A nanobody against an archaeal KEOPS complex subunit

How does a binder grip a stretch of beta sheet where hydrophobic side chains lie among charged ones? Covering the former is generally favorable, while burying the latter costs them their water. That was the problem posed by our target, a KEOPS complex subunit from Candidatus Bathyarchaeota archaeon.

The target sequence was: MIGEAYSVIKVDLGRVEVNRIVYEVLKPEARSLPSRRVEGIVGLDENGVVVLEIRASDTIALRAAVNSYMRLLKAVKSALDVVYIYP

The starting nanobody was: QVQLQESGGGLVQAGGSLRLSCTYSGQIFRFFSVGWFRQAPGKERETVATINVKVGLMQYADAVKGRFTISRDNAKDTVYLEMNSLKPEDTAVYYCASGRFLGGVDGADNWGQGTQVTVSS

In silico complex, binder last:
């Protein structure tokens, strides 16, 4: 049974097409969360901002899940910086 | 306790459009989602679209992407499903449901009574 810890993370890299790439990368990761203690849903809001909702059994599990997503976001951002900011 | 009431169902020809409304009332929580689900005769209930009414996260089933749009009007405590380019396979009873974390049918805590949508060929 999923417990009481929740977090919402919004990601807006300034362009809808870039946000959609982030969403597509995060979507399969949310599907394959590592533990029964954590559930995640990723989507877009009405403005094309990426929204990640995480529910966890406790704050330790929540923090671990958030840290995992932050590492993935850093990798995606770095890859996007090479492609999109490349002069 | 949350109560949900659907409206807007009916009979429409293929290619047509309908707009469903779901009005909710009662005490809601910080992570409150409303979703549309459907059940055709002889099939299991399936997710159509969901929206978190506080943060705006939307999800759609693959079968309806590009044709259906979920939206919210928080001033009216109402969630809408705009259904365009309707197909006979969209025929089902459509249910509005709510939950704290509405990732699928299992996450729904409260259900409406359902509204019939029939798409004729």
């Amino acid at each position: 049974m999923i417990g009481e810890a929740y977090s919402v993370i919004k990601v807006d890299l300034g362009r809808v097409e870039v946000n959609r790439i982030v969403y597509e990368v995060l979507k399969p990761e949310a599907r394959s969360l590592p533990s029964r203690r954590v559930e995640g849903i990723v989507g877009l809001d009405e403005n094309g901002v990426v929204v990640l909702e995480i529910r966890a059994s406790d704050t330790i599990a929540l923090r671990a899940a958030v840290n995992s997503y932050m590492r993935l976001l850093k990798a995606v951002k770095s890859a996007l910086d090479v492609v999109y900011i490349y002069p | 306790q949350v109560q949900l009431q659907e409206s807007g169902g009916g009979l429409v020809q293929a290619g047509g459009s309908l707009r469903l409304s779901c009005t909710y009332s009662g005490q809601i929580f910080r992570f409150f989602s409303v979703g549309w689900f459907r059940q055709a005769p002889g099939k299991e209930r399936e997710t159509v679209a969901t929206i978190n009414v506080k943060v705006g996260l939307m999800q759609y089933a693959d079968a309806v992407k590009g044709r259906f749009t979920i939206s919210r009007d928080n001033a009216k405590d109402t969630v809408y499903l705009e259904m365009n380019s309707l197909k006979p396979e969209d025929t089902a009873v459509y249910y509005c449901a709510s939950g704290r974390f509405l990732g699928g049918v299992d996450g729904a805590d409260n259900w409406g009574q359902g509204t019939q949508v029939t798409v004729s060929s």

All structures and binding effects here were computed, and none was tested experimentally. Numbering is sequential along each chain, with no antibody scheme.

At the start, the binder's CDR2 laid L57 across target I41, V42, G43, V51 and E53. Its CDR3 set F101 against target E39, G40, I41, E53 and R55, and its CDR1 reached target Y6 and V8.

Round 1 introduced N52G/M58K, and the predicted verdict was severe impairment. Binder N52 had hydrogen-bonded to target E53, while binder M58 had paired backbones with target L44 and rested against D45 and E46. The variant could not be placed reliably. Glycine cannot supply that side-chain hydrogen bond, which may have contributed.

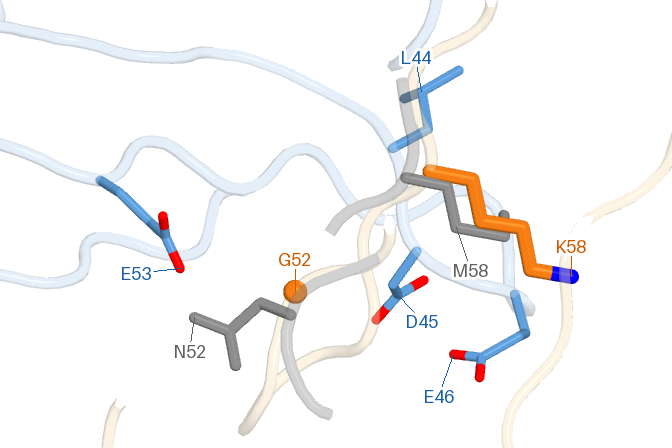
M58K and N52G overlaid on the earlier pose, with old side chains gray, new ones orange, and target L44, D45, E46 and E53 blue. Throughout, dashed lines are the polar contacts of just the one model drawn; the discussion ignores those that don't recur across predictions.

As a result of M58F/R100L in round 2, predicted affinity fell sharply. No trustworthy pose emerged. Leucine could not replace the salt bridge from binder R100 to target E4, and a rigid ring may have fitted poorly where methionine could bend.

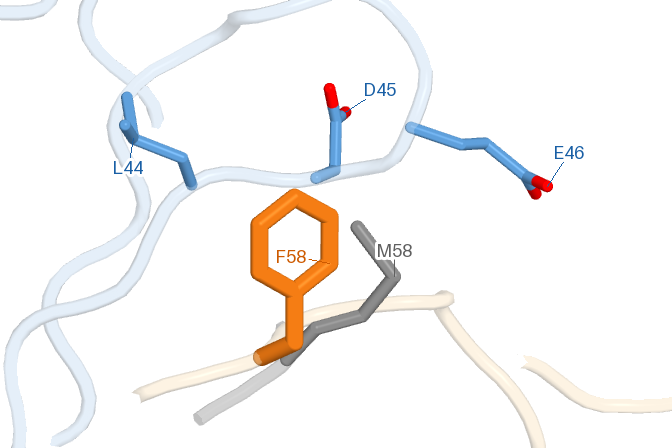
M58F beside target L44, D45 and E46.

Round 3 tried R30S/F31M/L102G on the target: a predicted improvement. Binder R30 had made no lasting contact, whereas serine lay against target Y6 and hydrogen-bonded to it. Binder M31 kept target Y6 and exchanged V8 for E53, while binder position 102 stayed peripheral. The new hydrogen bond plausibly helped, though nothing isolated it. This became the current lead.

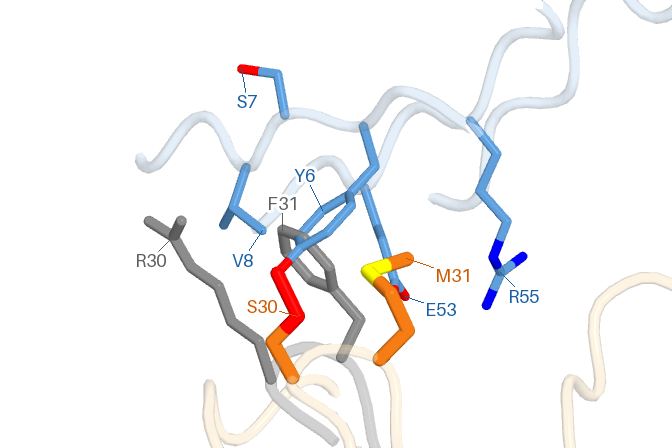
F31M and R30S with target Y6, S7, V8, E53 and R55.

Round 4 assessed S30R/V55T/M58T, and the computed verdict was a heavy loss, with no dependable pose. The serine that bonded to target Y6 was gone, and binder V55, which had leaned on target V8, became more polar. Either change, or shortening the methionine, could have hurt.

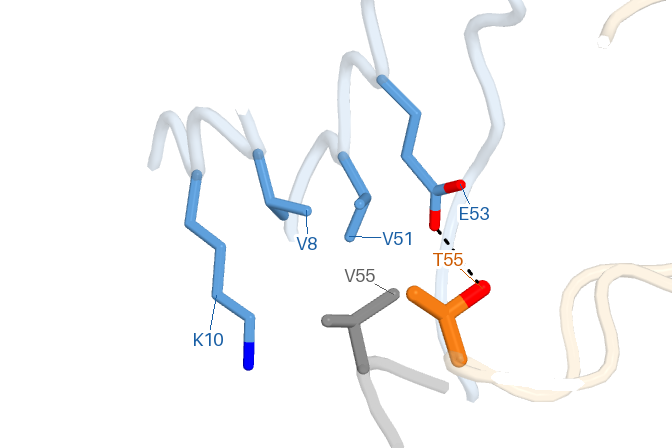
V55T near target V8, K10, V51 and E53.

By the calculations, F29S/S33T appeared to boost binding in round 5. Neither CDR1 position held a steady contact before or after. Elsewhere, binder N52 gained packing against target E53, while binder M31 lost it and binder M58 left target E46. These shifts offered no clear explanation. Both substitutions joined the current lead.

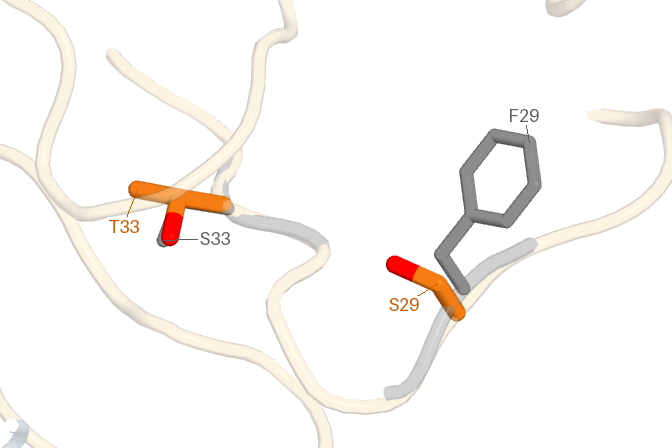
F29S and S33T, with no target residue near enough to draw.

With K54R/D106S/G107E introduced in round 6, the prediction was impairment. None of these positions had engaged the target, and only E107 now did, forming a salt bridge with target R55 but approaching target E39. A new ion pair was evidently no guarantee of a better design.

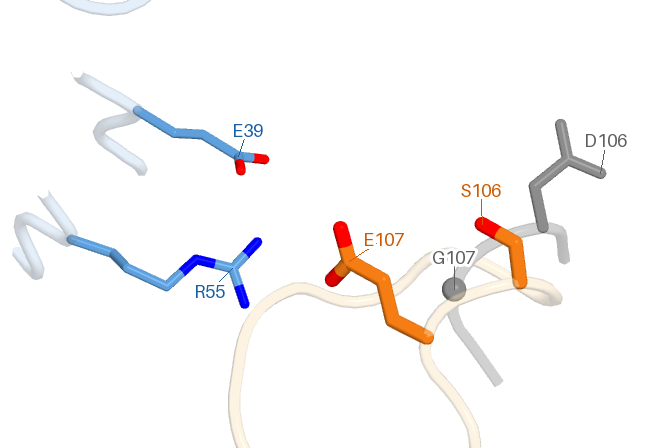
G107E and D106S with target E39 and R55.

Following L57I/M58T/F101L in round 7, expected affinity dropped steeply, and the binding pose became uncertain. Binder L57 and F101 had both covered broad patches, the ring by now also reaching target Y6 and I54. Their replacements were still hydrophobic, so shape may have mattered, although M58T had also featured in an earlier loss.

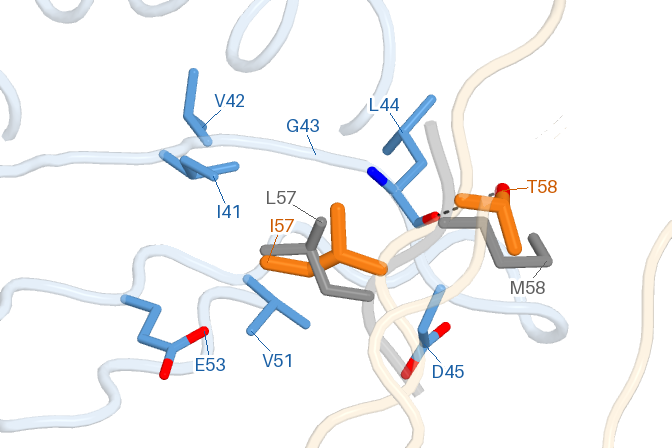
L57I and M58T with target I41, V42, G43, L44, D45, V51 and E53.

Round 8 put N52D/L57V/F101M on the target: a large predicted impairment. Aspartate replaced the hydrogen bond to target E53 with a neighboring negative charge. Valine no longer reached target I41 or V42, and methionine gave up target Y6, G40 and I54. Repulsion and thinner packing probably outweighed a new hydrogen bond from binder Q59 to the backbone of target V42.

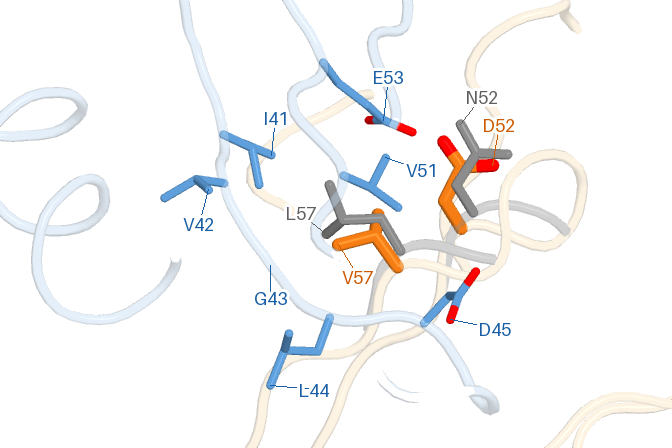
L57V and N52D with target I41, V42, G43, V51 and E53 among the residues drawn.

For S30G/M31L/V55I in round 9, the modeled verdict was a major loss. Binder S30 had by now only grazed target Y6, and glycine made no steady contact. Binder L31 touched target Y6 and E53, and binder I55 retained target V8 and V51. However, binder N52 and L57 both lost packing against target E53, suggesting that CDR2 sat less snugly.

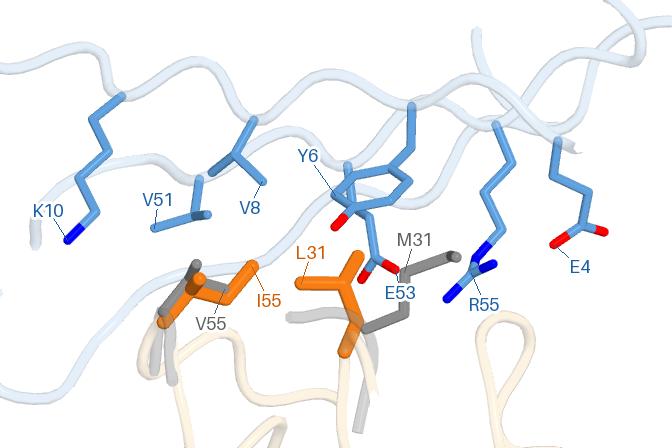
V55I and M31L with target E4, Y6, V8, K10, V51, E53 and R55.

In the modeling for round 10, G56S/F101P appeared to compromise binding badly. Binder G56 had skimmed target L44, D45 and E46, perhaps leaving little room for serine. Proline removed the aromatic ring and would restrict the CDR3 backbone. Without a credible pose, both explanations remained guesses.

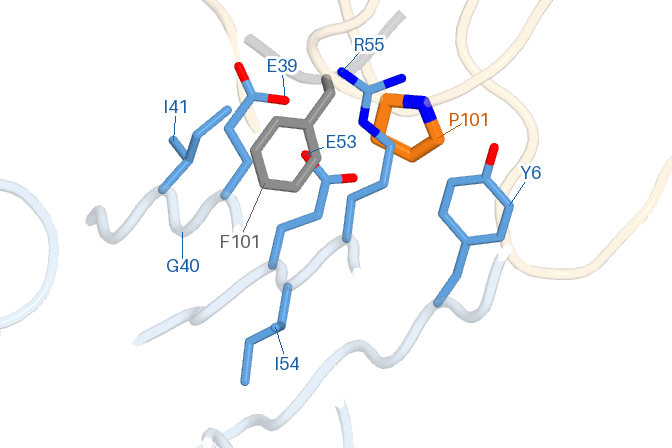
F101P with target Y6, E39, G40, I41, E53, I54 and R55.

When round 11 introduced S30F/M31V, the forecast was strong impairment. Neither new residue held on to target Y6, and binder N52 lost packing against target E53, although binder M58 regained target E46. Valine may have been too short to do methionine's job.

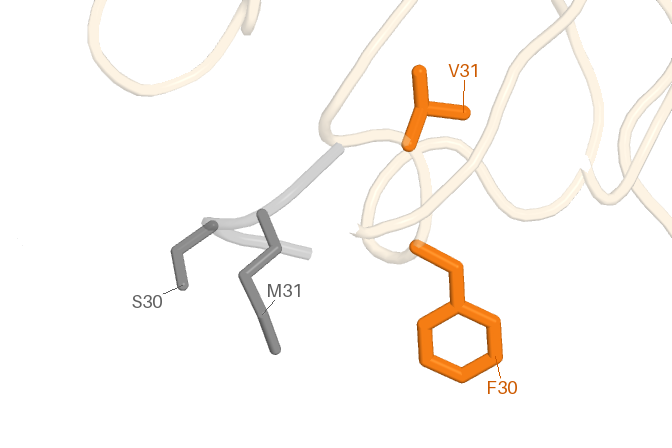
M31V and S30F, with the old binder overlaid on the new pose and no target residue close enough to show.

As a result of M58I/G102P in round 12, computed affinity decreased. Isoleucine preserved the backbone bond to target L44 and added contact with E46, while proline settled onto target I41, which glycine had only brushed. Binder N52 again lost packing against target E53, possibly offsetting those additions.

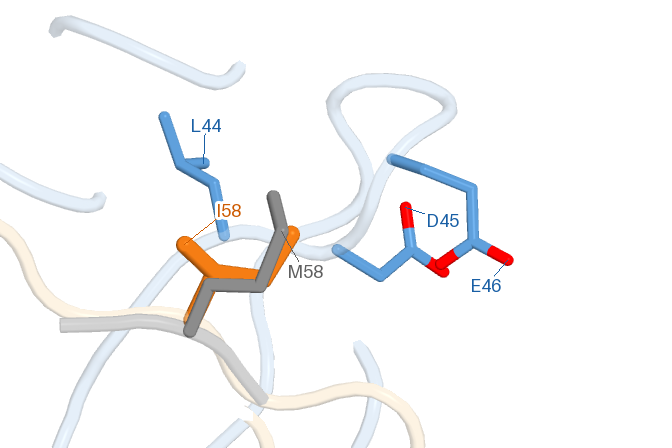
M58I beside target L44, D45 and E46.

Round 13 tried M31F/M58I/G102S on the target: a marked predicted impairment. Phenylalanine still met target Y6, isoleucine behaved as before, and serine stayed at the margin. Apart from the same loss of packing by binder N52, the contacts did little to explain so large a drop.

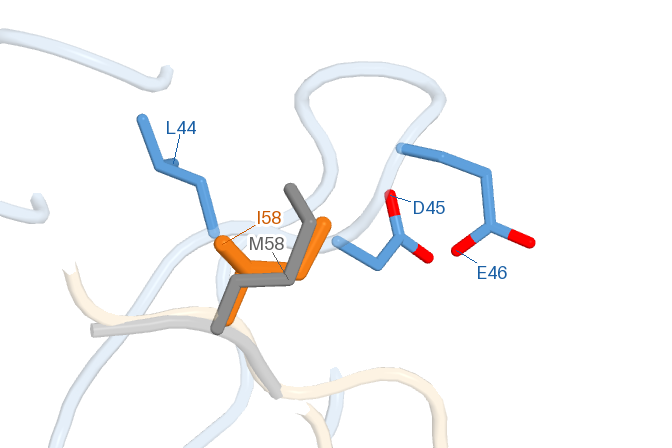
M58I with target L44, D45 and E46.

Round 14 evaluated L57V/R100S/G102A, and the verdict was a steep predicted loss, with no convincing pose. Binder R100 now sat near target R55, so removing its charge might have helped, and binder G102 had hardly touched the target. That left the shortening of binder L57 as a plausible but unproven cause.

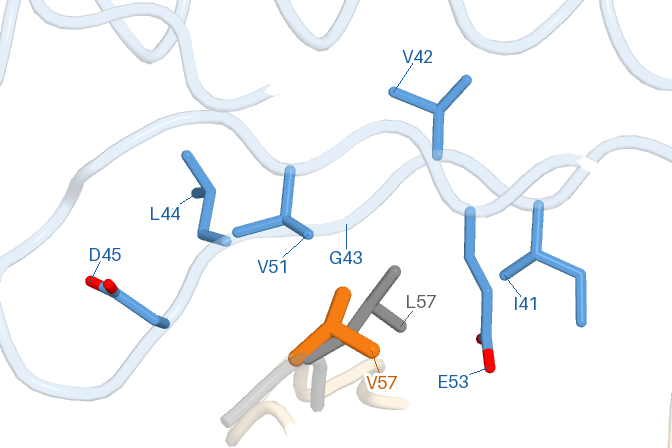
L57V with target I41, V42, G43, L44, D45, V51 and E53.

By the calculations, M31F/M58I/F101G appeared to weaken binding greatly in round 15. Glycine reduced the ring's broad footprint to a glancing contact with target R55. Binder F31 spread over target Y6, E53 and R55, and binder I58 kept its backbone bond, but apparently neither compensated.

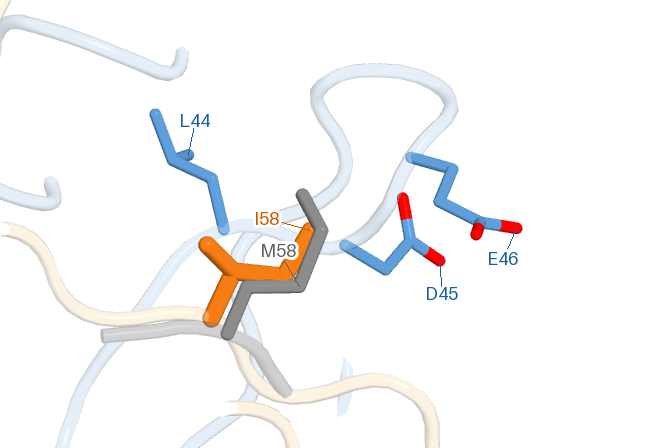
M58I near target L44, D45 and E46.

With M31Y/F101I introduced in round 16, the expected effect on binding was impairment. Tyrosine maintained contact with target Y6, but isoleucine reached only target I41 and R55. A branched side chain probably covered the sheet less well than a flat ring.

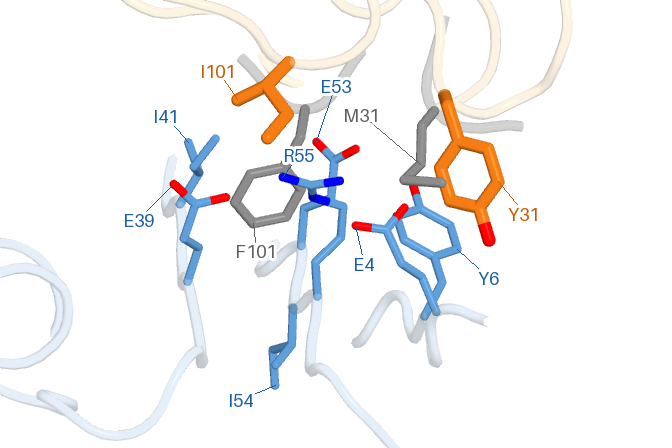
F101I and M31Y with target E4, Y6, E39, I41, E53, I54 and R55.

After R100K/F101N/G102A in round 17, modeled affinity plunged. Lysine and asparagine merely brushed target R55, and alanine found no stable contact. A small polar amide at binder position 101 likely could not replace the ring's packing around target I41.

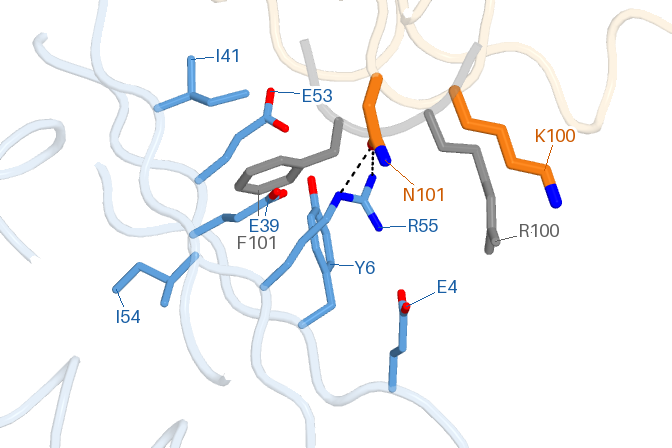
F101N and R100K with target E4, Y6, E39, I41, E53, I54 and R55.

Round 18 put V53P/G99L/G107E on the target: a predicted improvement. Binder P53 and L99, like their predecessors, made no steady contact, and binder E107 approached target E39 without the salt bridge of round 6. Binder S30, meanwhile, gained packing and a backbone hydrogen bond with target Y6. The benefit may have come indirectly through loop shape, and all three substitutions were kept.

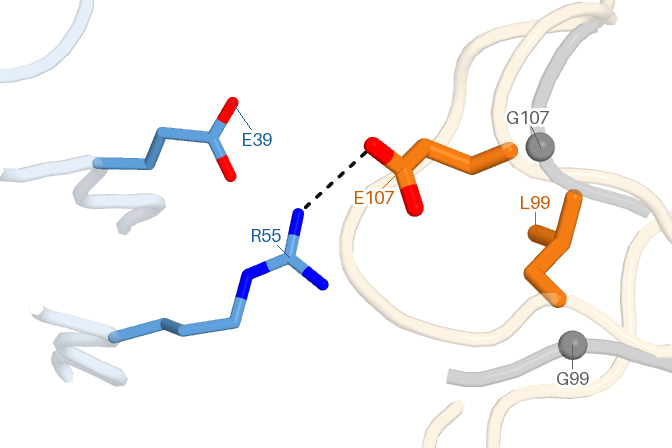
G107E and G99L with target E39 and R55.

That design was the best overall, carrying F29S/R30S/F31M/S33T/V53P/G99L/L102G/G107E. It had a confidently modeled interface and was predicted to bind far better than the start.

Its sequence was: QVQLQESGGGLVQAGGSLRLSCTYSGQISSMFTVGWFRQAPGKERETVATINPKVGLMQYADAVKGRFTISRDNAKDTVYLEMNSLKPEDTAVYYCASLRFGGGVDEADNWGQGTQVTVSS

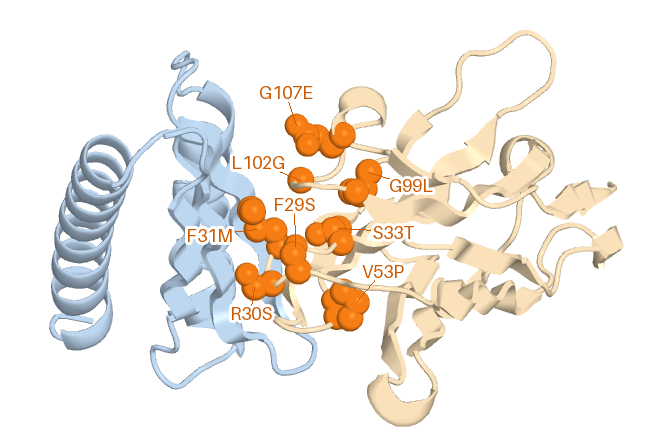
The whole final complex, with the target pale blue, the binder pale orange, and side chains that differ from the start as orange spheres.

So what did this target want? The predictions favored a leucine at binder position 57 and a phenylalanine at 101, both lying against target I41 and E53. Around them, they favored binder N52 as a neutral hydrogen-bond partner for target E53, binder V55 against target V8 and V51, and a flexible M58 pairing backbones with target L44. At target Y6, they preferred a small polar serine at binder position 30 and a long methionine at 31. The binder's framework R72, never varied, supplied a salt bridge to target E46.

The predictions argued against shrinking or reshaping the two hydrophobic anchors, placing an acid at binder position 52, or replacing M58. Because substitutions always came in groups, each preference was an inference. The favored designs left that core intact and adjusted the loop residues around it.